# Side-chain swaps in a nanobody against an archaeal thioredoxin domain

The target was a thioredoxin domain-containing protein from unclassified Euryarchaeota.

Target sequence: MAAPLEIRTVQDFRREVEGSAEPTVILFTTSWCPFCRRFQPRFVEAATKADVRCAIVYIDDWDNPLWDEYGVEVVPTLVLFEKGKPVHRRDGILGQGLGQRDLEAILARAPAPASA

Starting nanobody: QVQLVESGGGLVQAGGSLRLSCAASGSIDNIMFTGWYRQAPGKQRELVAAIFFRGATAYADSVKGRFTLSRDNAKNTVYLQMNSLKPEDTAVYYCNVYVDDEYWGQGTQVTVSS

In silico complex, binder last:
């Protein structure tokens, strides 16, 4: 799989995640959070090897509506979307963030690819 | 620029209490994150407690139930109330704040005698 799609606007989130029929694992992230900076390289590495579509969603602005719409209280947060809806999530543990086991757990929940 | 002033450290007997303060001053629009870290001699710096701008707080397991964060938005100040102090809480405590960049305080020494 190629590098994850980078989503930097709410409009692109609506189109690429909420409007997609393809199962997608997203990372809600911010550039200012030290836990995100530590975790995001691991997400990118896993996404390049995964069979599921992956995206990074930047919600840096305090008034980005996605914080409230998806109940994101901490970052980083992993969410699996299917048919434009969240079906599984792993919230960061504040103070530790997300780790490799969280990444493996959510990728294991993603549907197997239809081909092969 | 943001300046951080930490205060409230000192020497206290085991079982005692201290209240640390981290006051942010300067040109501040929004504080997105405040963390208290500590570093004991010979150990790595560890996060003790943190608060996100949306109000979520978290504590290290070793201090949960004994330490409490609170915030005074009018003063741009975050407090760490430390109760039931133990000798193993002895460390330099650092305030870490993110606004538009990351800022650290100079640290304040907390020493808990047995």
């Amino acid at each position: 799989m190629a590098a994850p799609l980078e989503i930097r606007t709410v409009q692109d989130f609506r189109r690429e995640v909420e409007g997609s029929a393809e199962p997608t694992v997203i990372l809600f992230t911010t550039s200012w959070c030290p836990f995100c900076r530590r975790f995001q390289p691991r997400f990118v590495e896993a996404a390049t090897k995964a069979d599921v579509r992956c995206a990074i969603v930047y919600i840096d602005d305090w008034d980005n509506p996605l914080w409230d719409e998806y109940g994101v209280e901490v970052v980083p947060t992993l969410v699996l979307f299917e048919k434009g809806k969240p079906v599984h999530r792993r919230d960061g543990i504040l103070g530790q963030g997300l780790g490799q086991r969280d990444l493996e757990a959510i990728l294991a929940r993603a549907p197997a690819p239809a081909s092969a | 620029q943001v300046q951080l002033v930490e205060s409230g450290g000192g020497l206290v007997q085991a079982g005692g209490s201290l209240r640390l303060s981290c006051a942010a001053s300067g040109s501040i629009d929004n504080i997105m994150f405040t963390g208290w870290y500590r570093q004991a001699p010979g150990k790595q710096r560890e996060l003790v407690a943190a608060i996100f701008f949306r109000g979520a707080t978290a504590y290290a397991d070793s201090v949960k139930g004994r330490f409490t964060l609170s915030r005074d938005n009018a003063k741009n100040t975050v407090y760490l109330q430390m109760n039931s102090l133990k000798p193993e809480d002895t460390a330099v405590y650092y305030c870490n704040v993110y606004v538009d960049d990351e800022y650290w305080g100079q640290g304040t020494q907390v020493t808990v005698s047995s």

All structures and binding effects described here came from computation, not from measurement.

## 1. M32→K, F53→M, G55→M and Y98→W

The first candidate combined M32→K in CDR1, F53→M and G55→M in CDR2, and Y98→W in CDR3 (numbered sequentially along the chain). It was predicted to bind much more tightly than the start and became the working design.

M53 kept the phenylalanine's contacts with target W62 and W67 and added W32 and D61. M55 reached target V74 and V75, where glycine had made no steady contact. K32 and W98 both stayed against target W32, the former losing W62 and the latter gaining S31. The pose also shifted: binder F52 traded target V74 for F35, and binder R54 left E73 and the V72 backbone for W62. Broader hydrophobic packing may have helped, but no single swap could be credited.

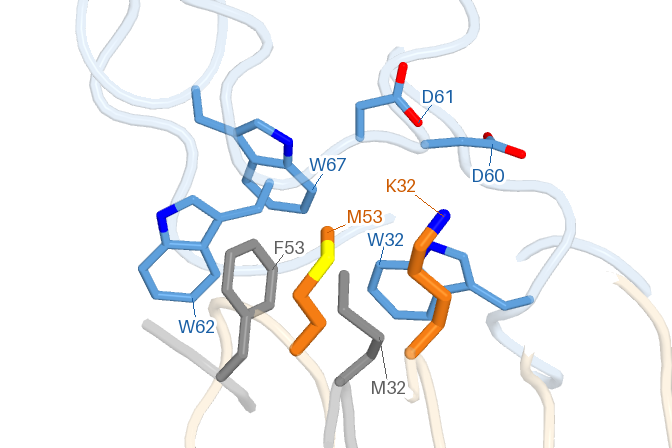
F53→M and M32→K near target W32, D61, W62 and W67, with old side chains in gray, new ones in orange and target residues in blue. Dashes in these pictures mark polar contacts in a single prediction; only those that persist from model to model count as bonds in the text.

## 2. A56→V

With A56→V in CDR2, the nanobody was predicted to bind much more weakly. Alanine had only grazed target L94, and the valine version could not be placed reliably on the target. A β-branched side chain may have crowded this spot or strained the loop.

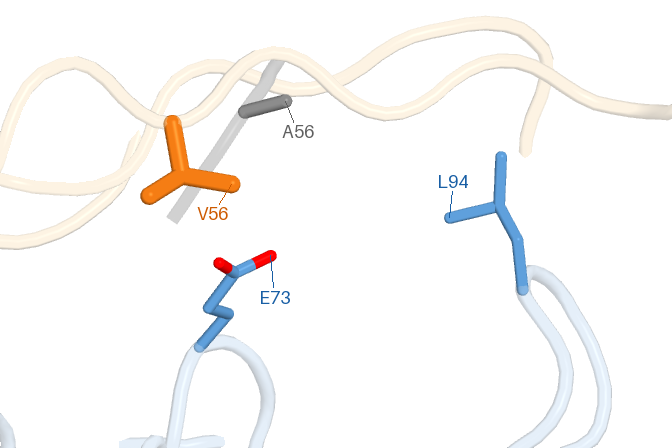
A56→V beside target E73 and L94.

## 3. F52→L

The CDR2 swap F52→L was predicted to make the nanobody bind more tightly, and it was carried forward. Phenylalanine had rested against target W32, P34 and F35, while leucine kept only W32. Binder M55 also lost target V75. These losses did not explain the gain, though a smaller, more flexible side chain may have fitted more comfortably.

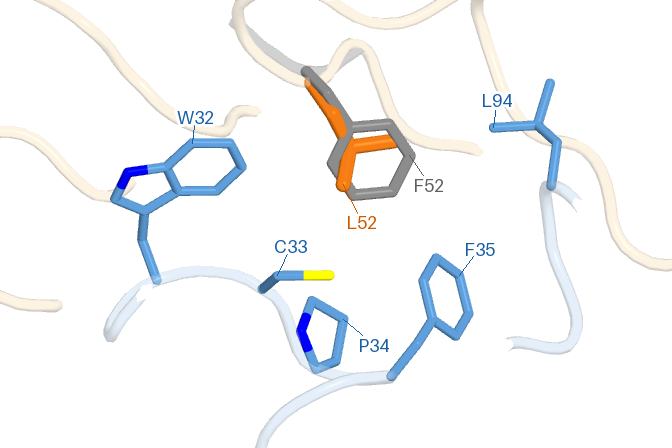
F52→L beside target W32, C33, P34 and F35.

## 4. K32→H, F33→R, L52→N and T57→V

This candidate paired K32→H and F33→R in CDR1 with L52→N and T57→V in CDR2, and was predicted to bind far more weakly. No dependable binding arrangement emerged.

In the working design, K32 formed a salt bridge with target D61, F33 lay against target P34, L52 met target W32, and T57 skimmed target L94. Removing a charge pair while making two hydrophobic contacts polar was a plausible cause, but the effects could not be separated.

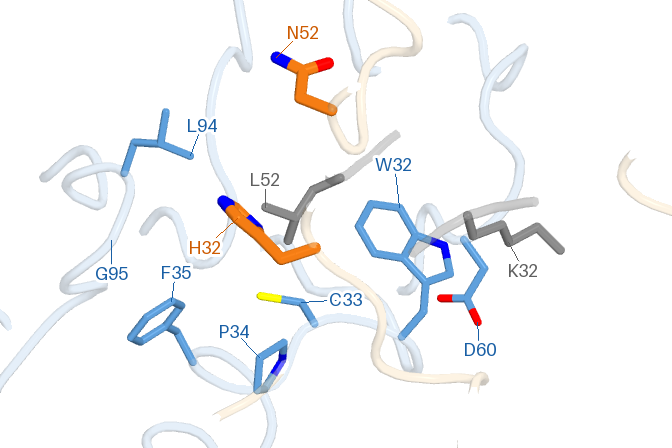
L52→N and K32→H near target W32, P34, F35 and D60.

## 5. K32→R, M53→F, M55→A and A56→G

Together, K32→R in CDR1 and M53→F, M55→A and A56→G in CDR2 gave a candidate predicted to bind much more weakly. Its position on the target was uncertain, leaving no new contacts to compare. It gave up both CDR2 methionines: M53 had spanned target W32, D61, W62 and W67, and M55 had touched V74. Losing their flexible reach may have contributed.

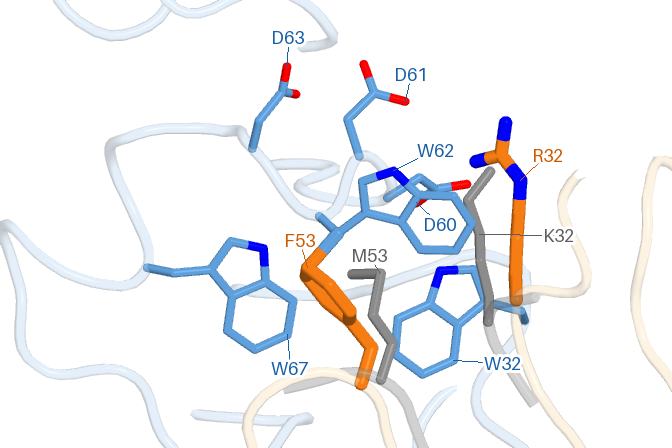
M53→F and K32→R near target W32, D61, W62 and W67.

## 6. L52→F, M55→L, A56→G and D101→R

A candidate carrying L52→F, M55→L and A56→G in CDR2, plus D101→R in CDR3, was predicted to bind more weakly.

F52 regained target P34 and F35, and L55 touched W32, W67, V75 and L94 as well as V74. Binder position 56 stayed marginal, and 101 made no lasting contact with either charge. Elsewhere, binder K32 and M53 both lost target D61, and binder F33 lost P34. The added packing may have come at the expense of these other interactions.

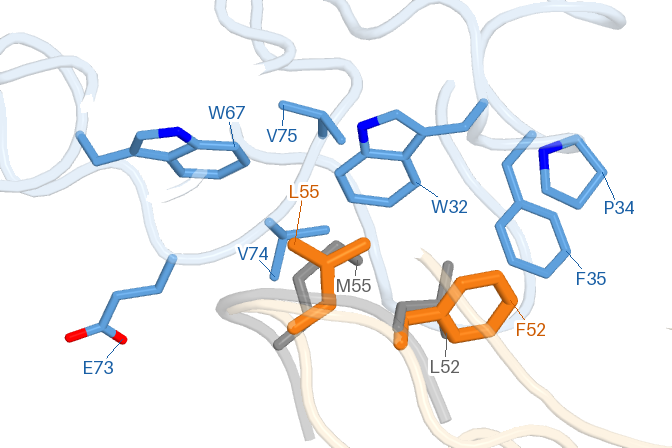
M55→L and L52→F among target W32, P34, F35, W67, V74 and V75.

## 7. K32→Y

After K32→Y in CDR1, the nanobody was predicted to bind more weakly. Tyrosine still touched target W32 and D61, but a neutral ring could not replace lysine's salt bridge to the aspartate. Binder M53 also lost target D61 and W67, so the cost may have included disturbed packing nearby.

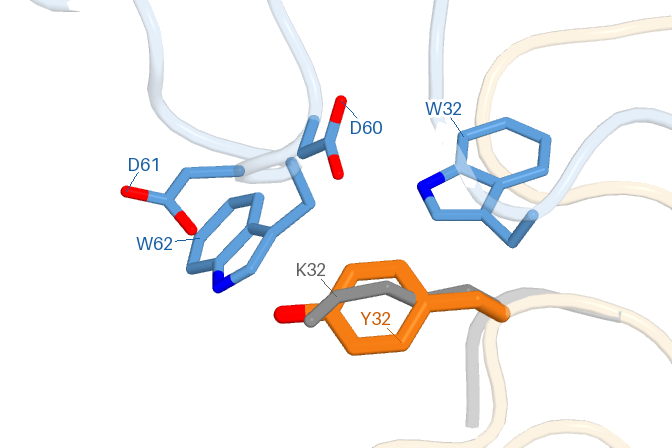
K32→Y beside target W32, D60, D61 and W62.

## 8. K32→R, L52→P, M53→L and T57→S

Combining K32→R in CDR1 with L52→P, M53→L and T57→S in CDR2 produced a candidate predicted to bind far more weakly.

R32 preserved the salt bridge to target D61, P52 still met target W32, and S57 remained at the fringe of L94. Binder F33 even gained target W32. L53, however, held only target W32 and W62, losing D61 and W67. Its shorter reach, or proline's constraint on the backbone, could have mattered, although the contacts alone hardly explained so large a drop.

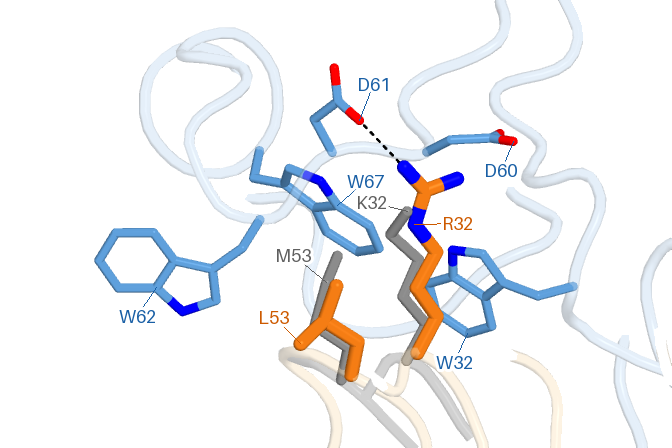
M53→L and K32→R near target W32, D61, W62 and W67.

## 9. L52→M

With L52→M in CDR2, the candidate was predicted to bind about as tightly as the working design, so leucine stayed. Methionine kept target W32 and added F35, while binder M55 picked up target W32 and V75. The extra contacts brought no clear benefit, suggesting that either aliphatic side chain was adequate here.

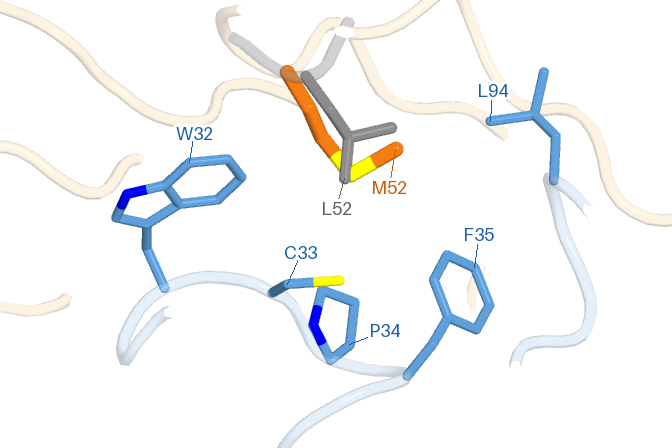
L52→M beside target W32, P34 and F35.

## 10. K32→N

The CDR1 swap K32→N left the nanobody predicted to bind more weakly. Asparagine maintained contact with target W32 but, being short and neutral, lost the salt bridge to D61. Two very different neutral residues, tyrosine and asparagine, had now both fallen short, which pointed to the value of the positive charge.

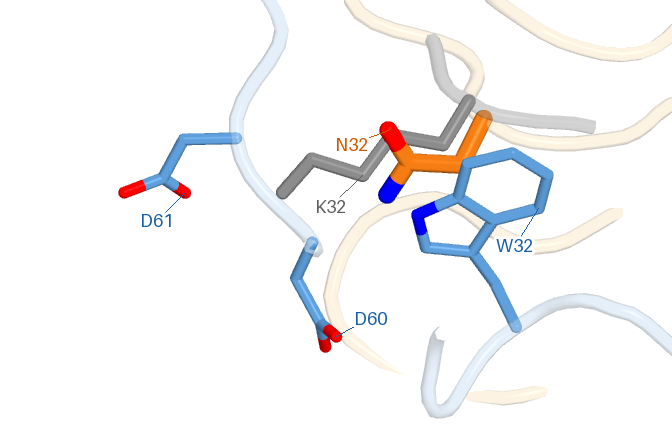
K32→N beside target W32, D60 and D61.

## 11. R54→Y

The R54→Y candidate, altered in CDR2, was predicted to bind much more weakly. Arginine had done three jobs on the target: lying against W62 and W67, hydrogen bonding to the W62 backbone, and forming a salt bridge with D68. With tyrosine, no trustworthy complex was obtained. An aromatic ring could in principle suit the tryptophans, but it offered no charge to pair with D68.

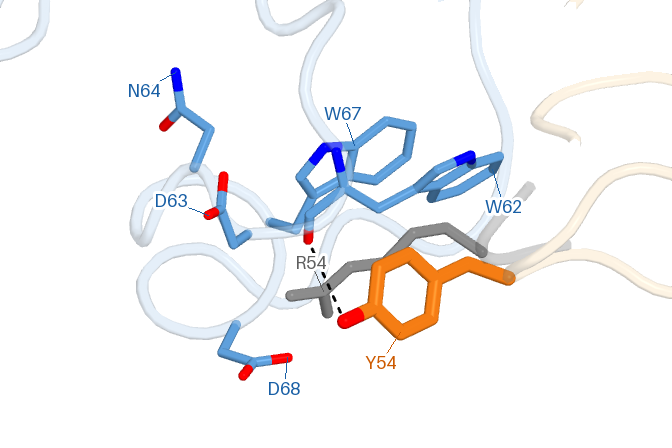
R54→Y near target W62, W67 and D68.

## 12. R54→S

At the same position, R54→S gave a nanobody predicted to bind far more weakly. Its placement was again unresolved. Serine could donate a hydrogen bond but lacked arginine's length and charge. Taken with tyrosine, this suggested that neither bulk nor polarity alone satisfied this acidic, aromatic patch.

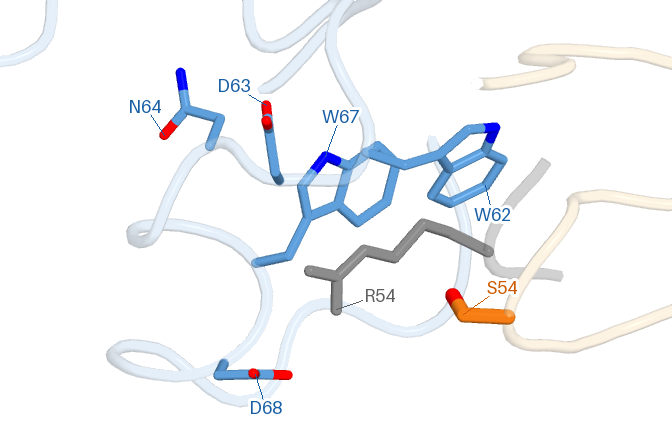
R54→S near target W62, W67 and D68.

## 13. A56→G

On its own, A56→G in CDR2 yielded a candidate predicted to bind more tightly, which became the working design. Glycine, like alanine, only brushed target L94, but neighbouring binder M55 regained target V75.

The order of glycine over alanine over valine suggested that the loop needed room or backbone freedom here. The same swap had been present in candidates 5 and 6, where its companions apparently masked any benefit.

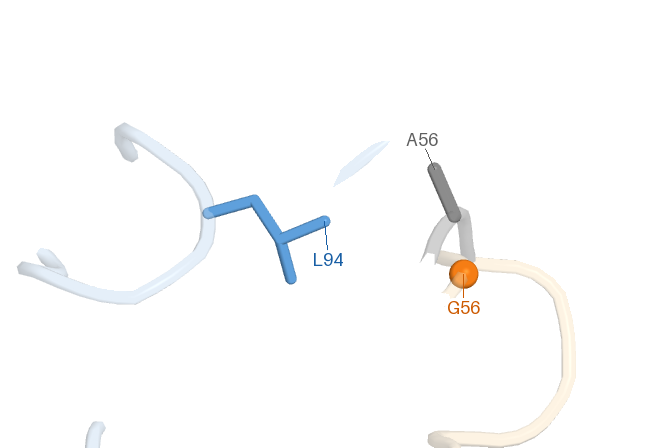
A56→G beside target L94.

## 14. M55→E

With M55→E in CDR2, the nanobody was predicted to bind more weakly. In the updated working design, methionine nestled among target W32, W67, V74, V75 and L94. Glutamate kept the V74 contact and made a hydrogen bond to the V75 backbone. That bond probably could not repay the lost packing and the cost of putting a charge in hydrophobic surroundings.

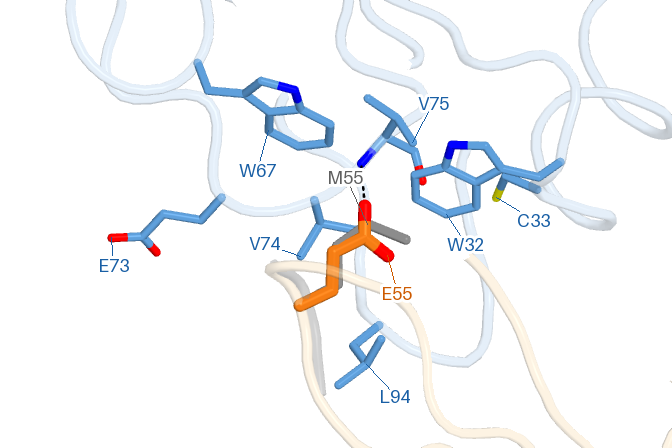
M55→E among target W32, W67, V74, V75 and L94.

## 15. M55→L

The M55→L candidate was predicted to bind more weakly than the working design. Leucine touched the same target residues as methionine, namely W32, W67, V74, V75 and L94, so the contacts did not explain the difference. Methionine's unbranched chain may simply have matched the shape of the site better.

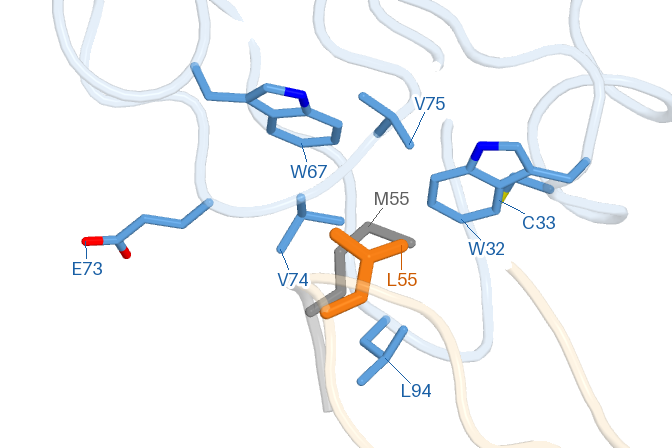
M55→L among target W32, W67, V74, V75 and L94.

## 16. L52→F, R54→Y, T57→A and W98→Y

Here L52→F, R54→Y and T57→A in CDR2 came with W98→Y in CDR3, and the result was predicted to bind much more weakly. The candidate had no well-defined bound position.

Beforehand, L52 had touched target W32 and F35, T57 had lightly met L94, and W98 had covered target S31 and W32. R54→Y, which removed the salt bridge to target D68, was the leading suspect given its large effect alone, though the other swaps may have added to it.

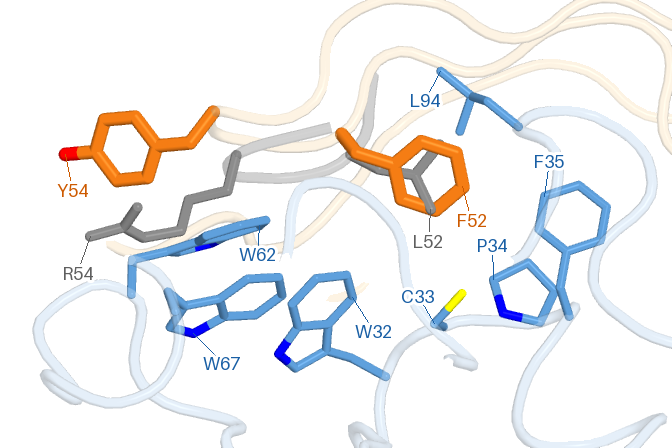
L52→F and R54→Y near target W32, F35, W62 and W67.

## 17. M55→A

Following M55→A in CDR2, the nanobody was predicted to bind far more weakly. Methionine's packing against target W32, W67, V74, V75 and L94 gave way to glancing contact with E73 and L94. The penalty exceeded those for leucine and glutamate, probably because a lone methyl group left the site largely empty.

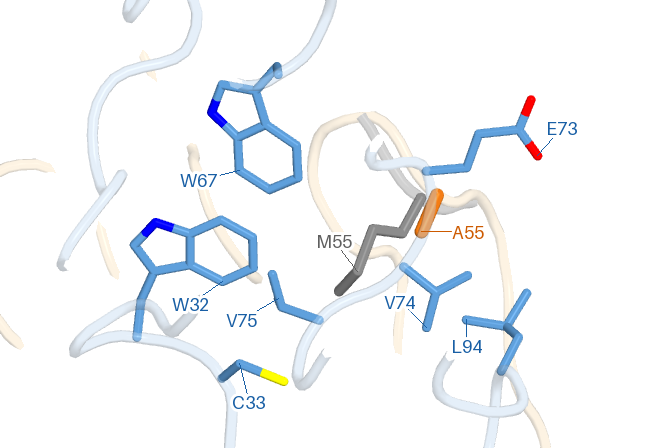
M55→A among target W32, W67, E73, V74, V75 and L94.

## The final design and what this target wanted

Candidate 13 was the best overall and was predicted to bind much more tightly than the start, with a confidently modelled interface. It carried M32→K, F52→L, F53→M, G55→M, A56→G and Y98→W.

Final nanobody: QVQLVESGGGLVQAGGSLRLSCAASGSIDNIKFTGWYRQAPGKQRELVAAILMRMGTAYADSVKGRFTLSRDNAKNTVYLQMNSLKPEDTAVYYCNVWVDDEYWGQGTQVTVSS

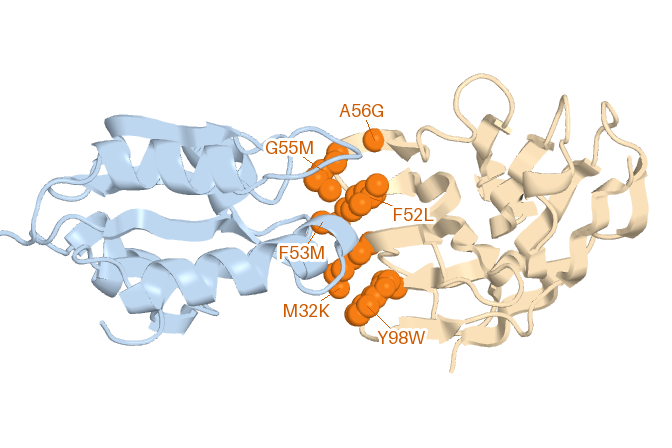
The whole final complex, with the target in pale blue, the binder in pale orange and side chains that differ from the start as orange spheres.

The predictions favored flexible hydrophobic side chains gathered around target W32, supplied mostly by CDR2. Binder position 55 did best with methionine, which also reached target W67, V74, V75 and L94. Position 52 preferred leucine to phenylalanine, with methionine about equal to leucine, and position 56 did best as glycine. They also favored two positive charges on the binder: R54, facing target D68 beside W62 and W67, and K32, facing target D61.

Binder M53 lay against target W32, D61 and W62, and binder W98 against S31 and W32, though neither position was tested alone. The unchanged binder residues F33, L47 and A58 completed the interface around target P34, F35 and L94.

The predictions argued against replacing R54, neutralizing binder position 32, putting a tiny, branched or acidic side chain at 55, or adding bulk at 56. They favored side chains that fitted in shape and charge over those that merely touched more of the target.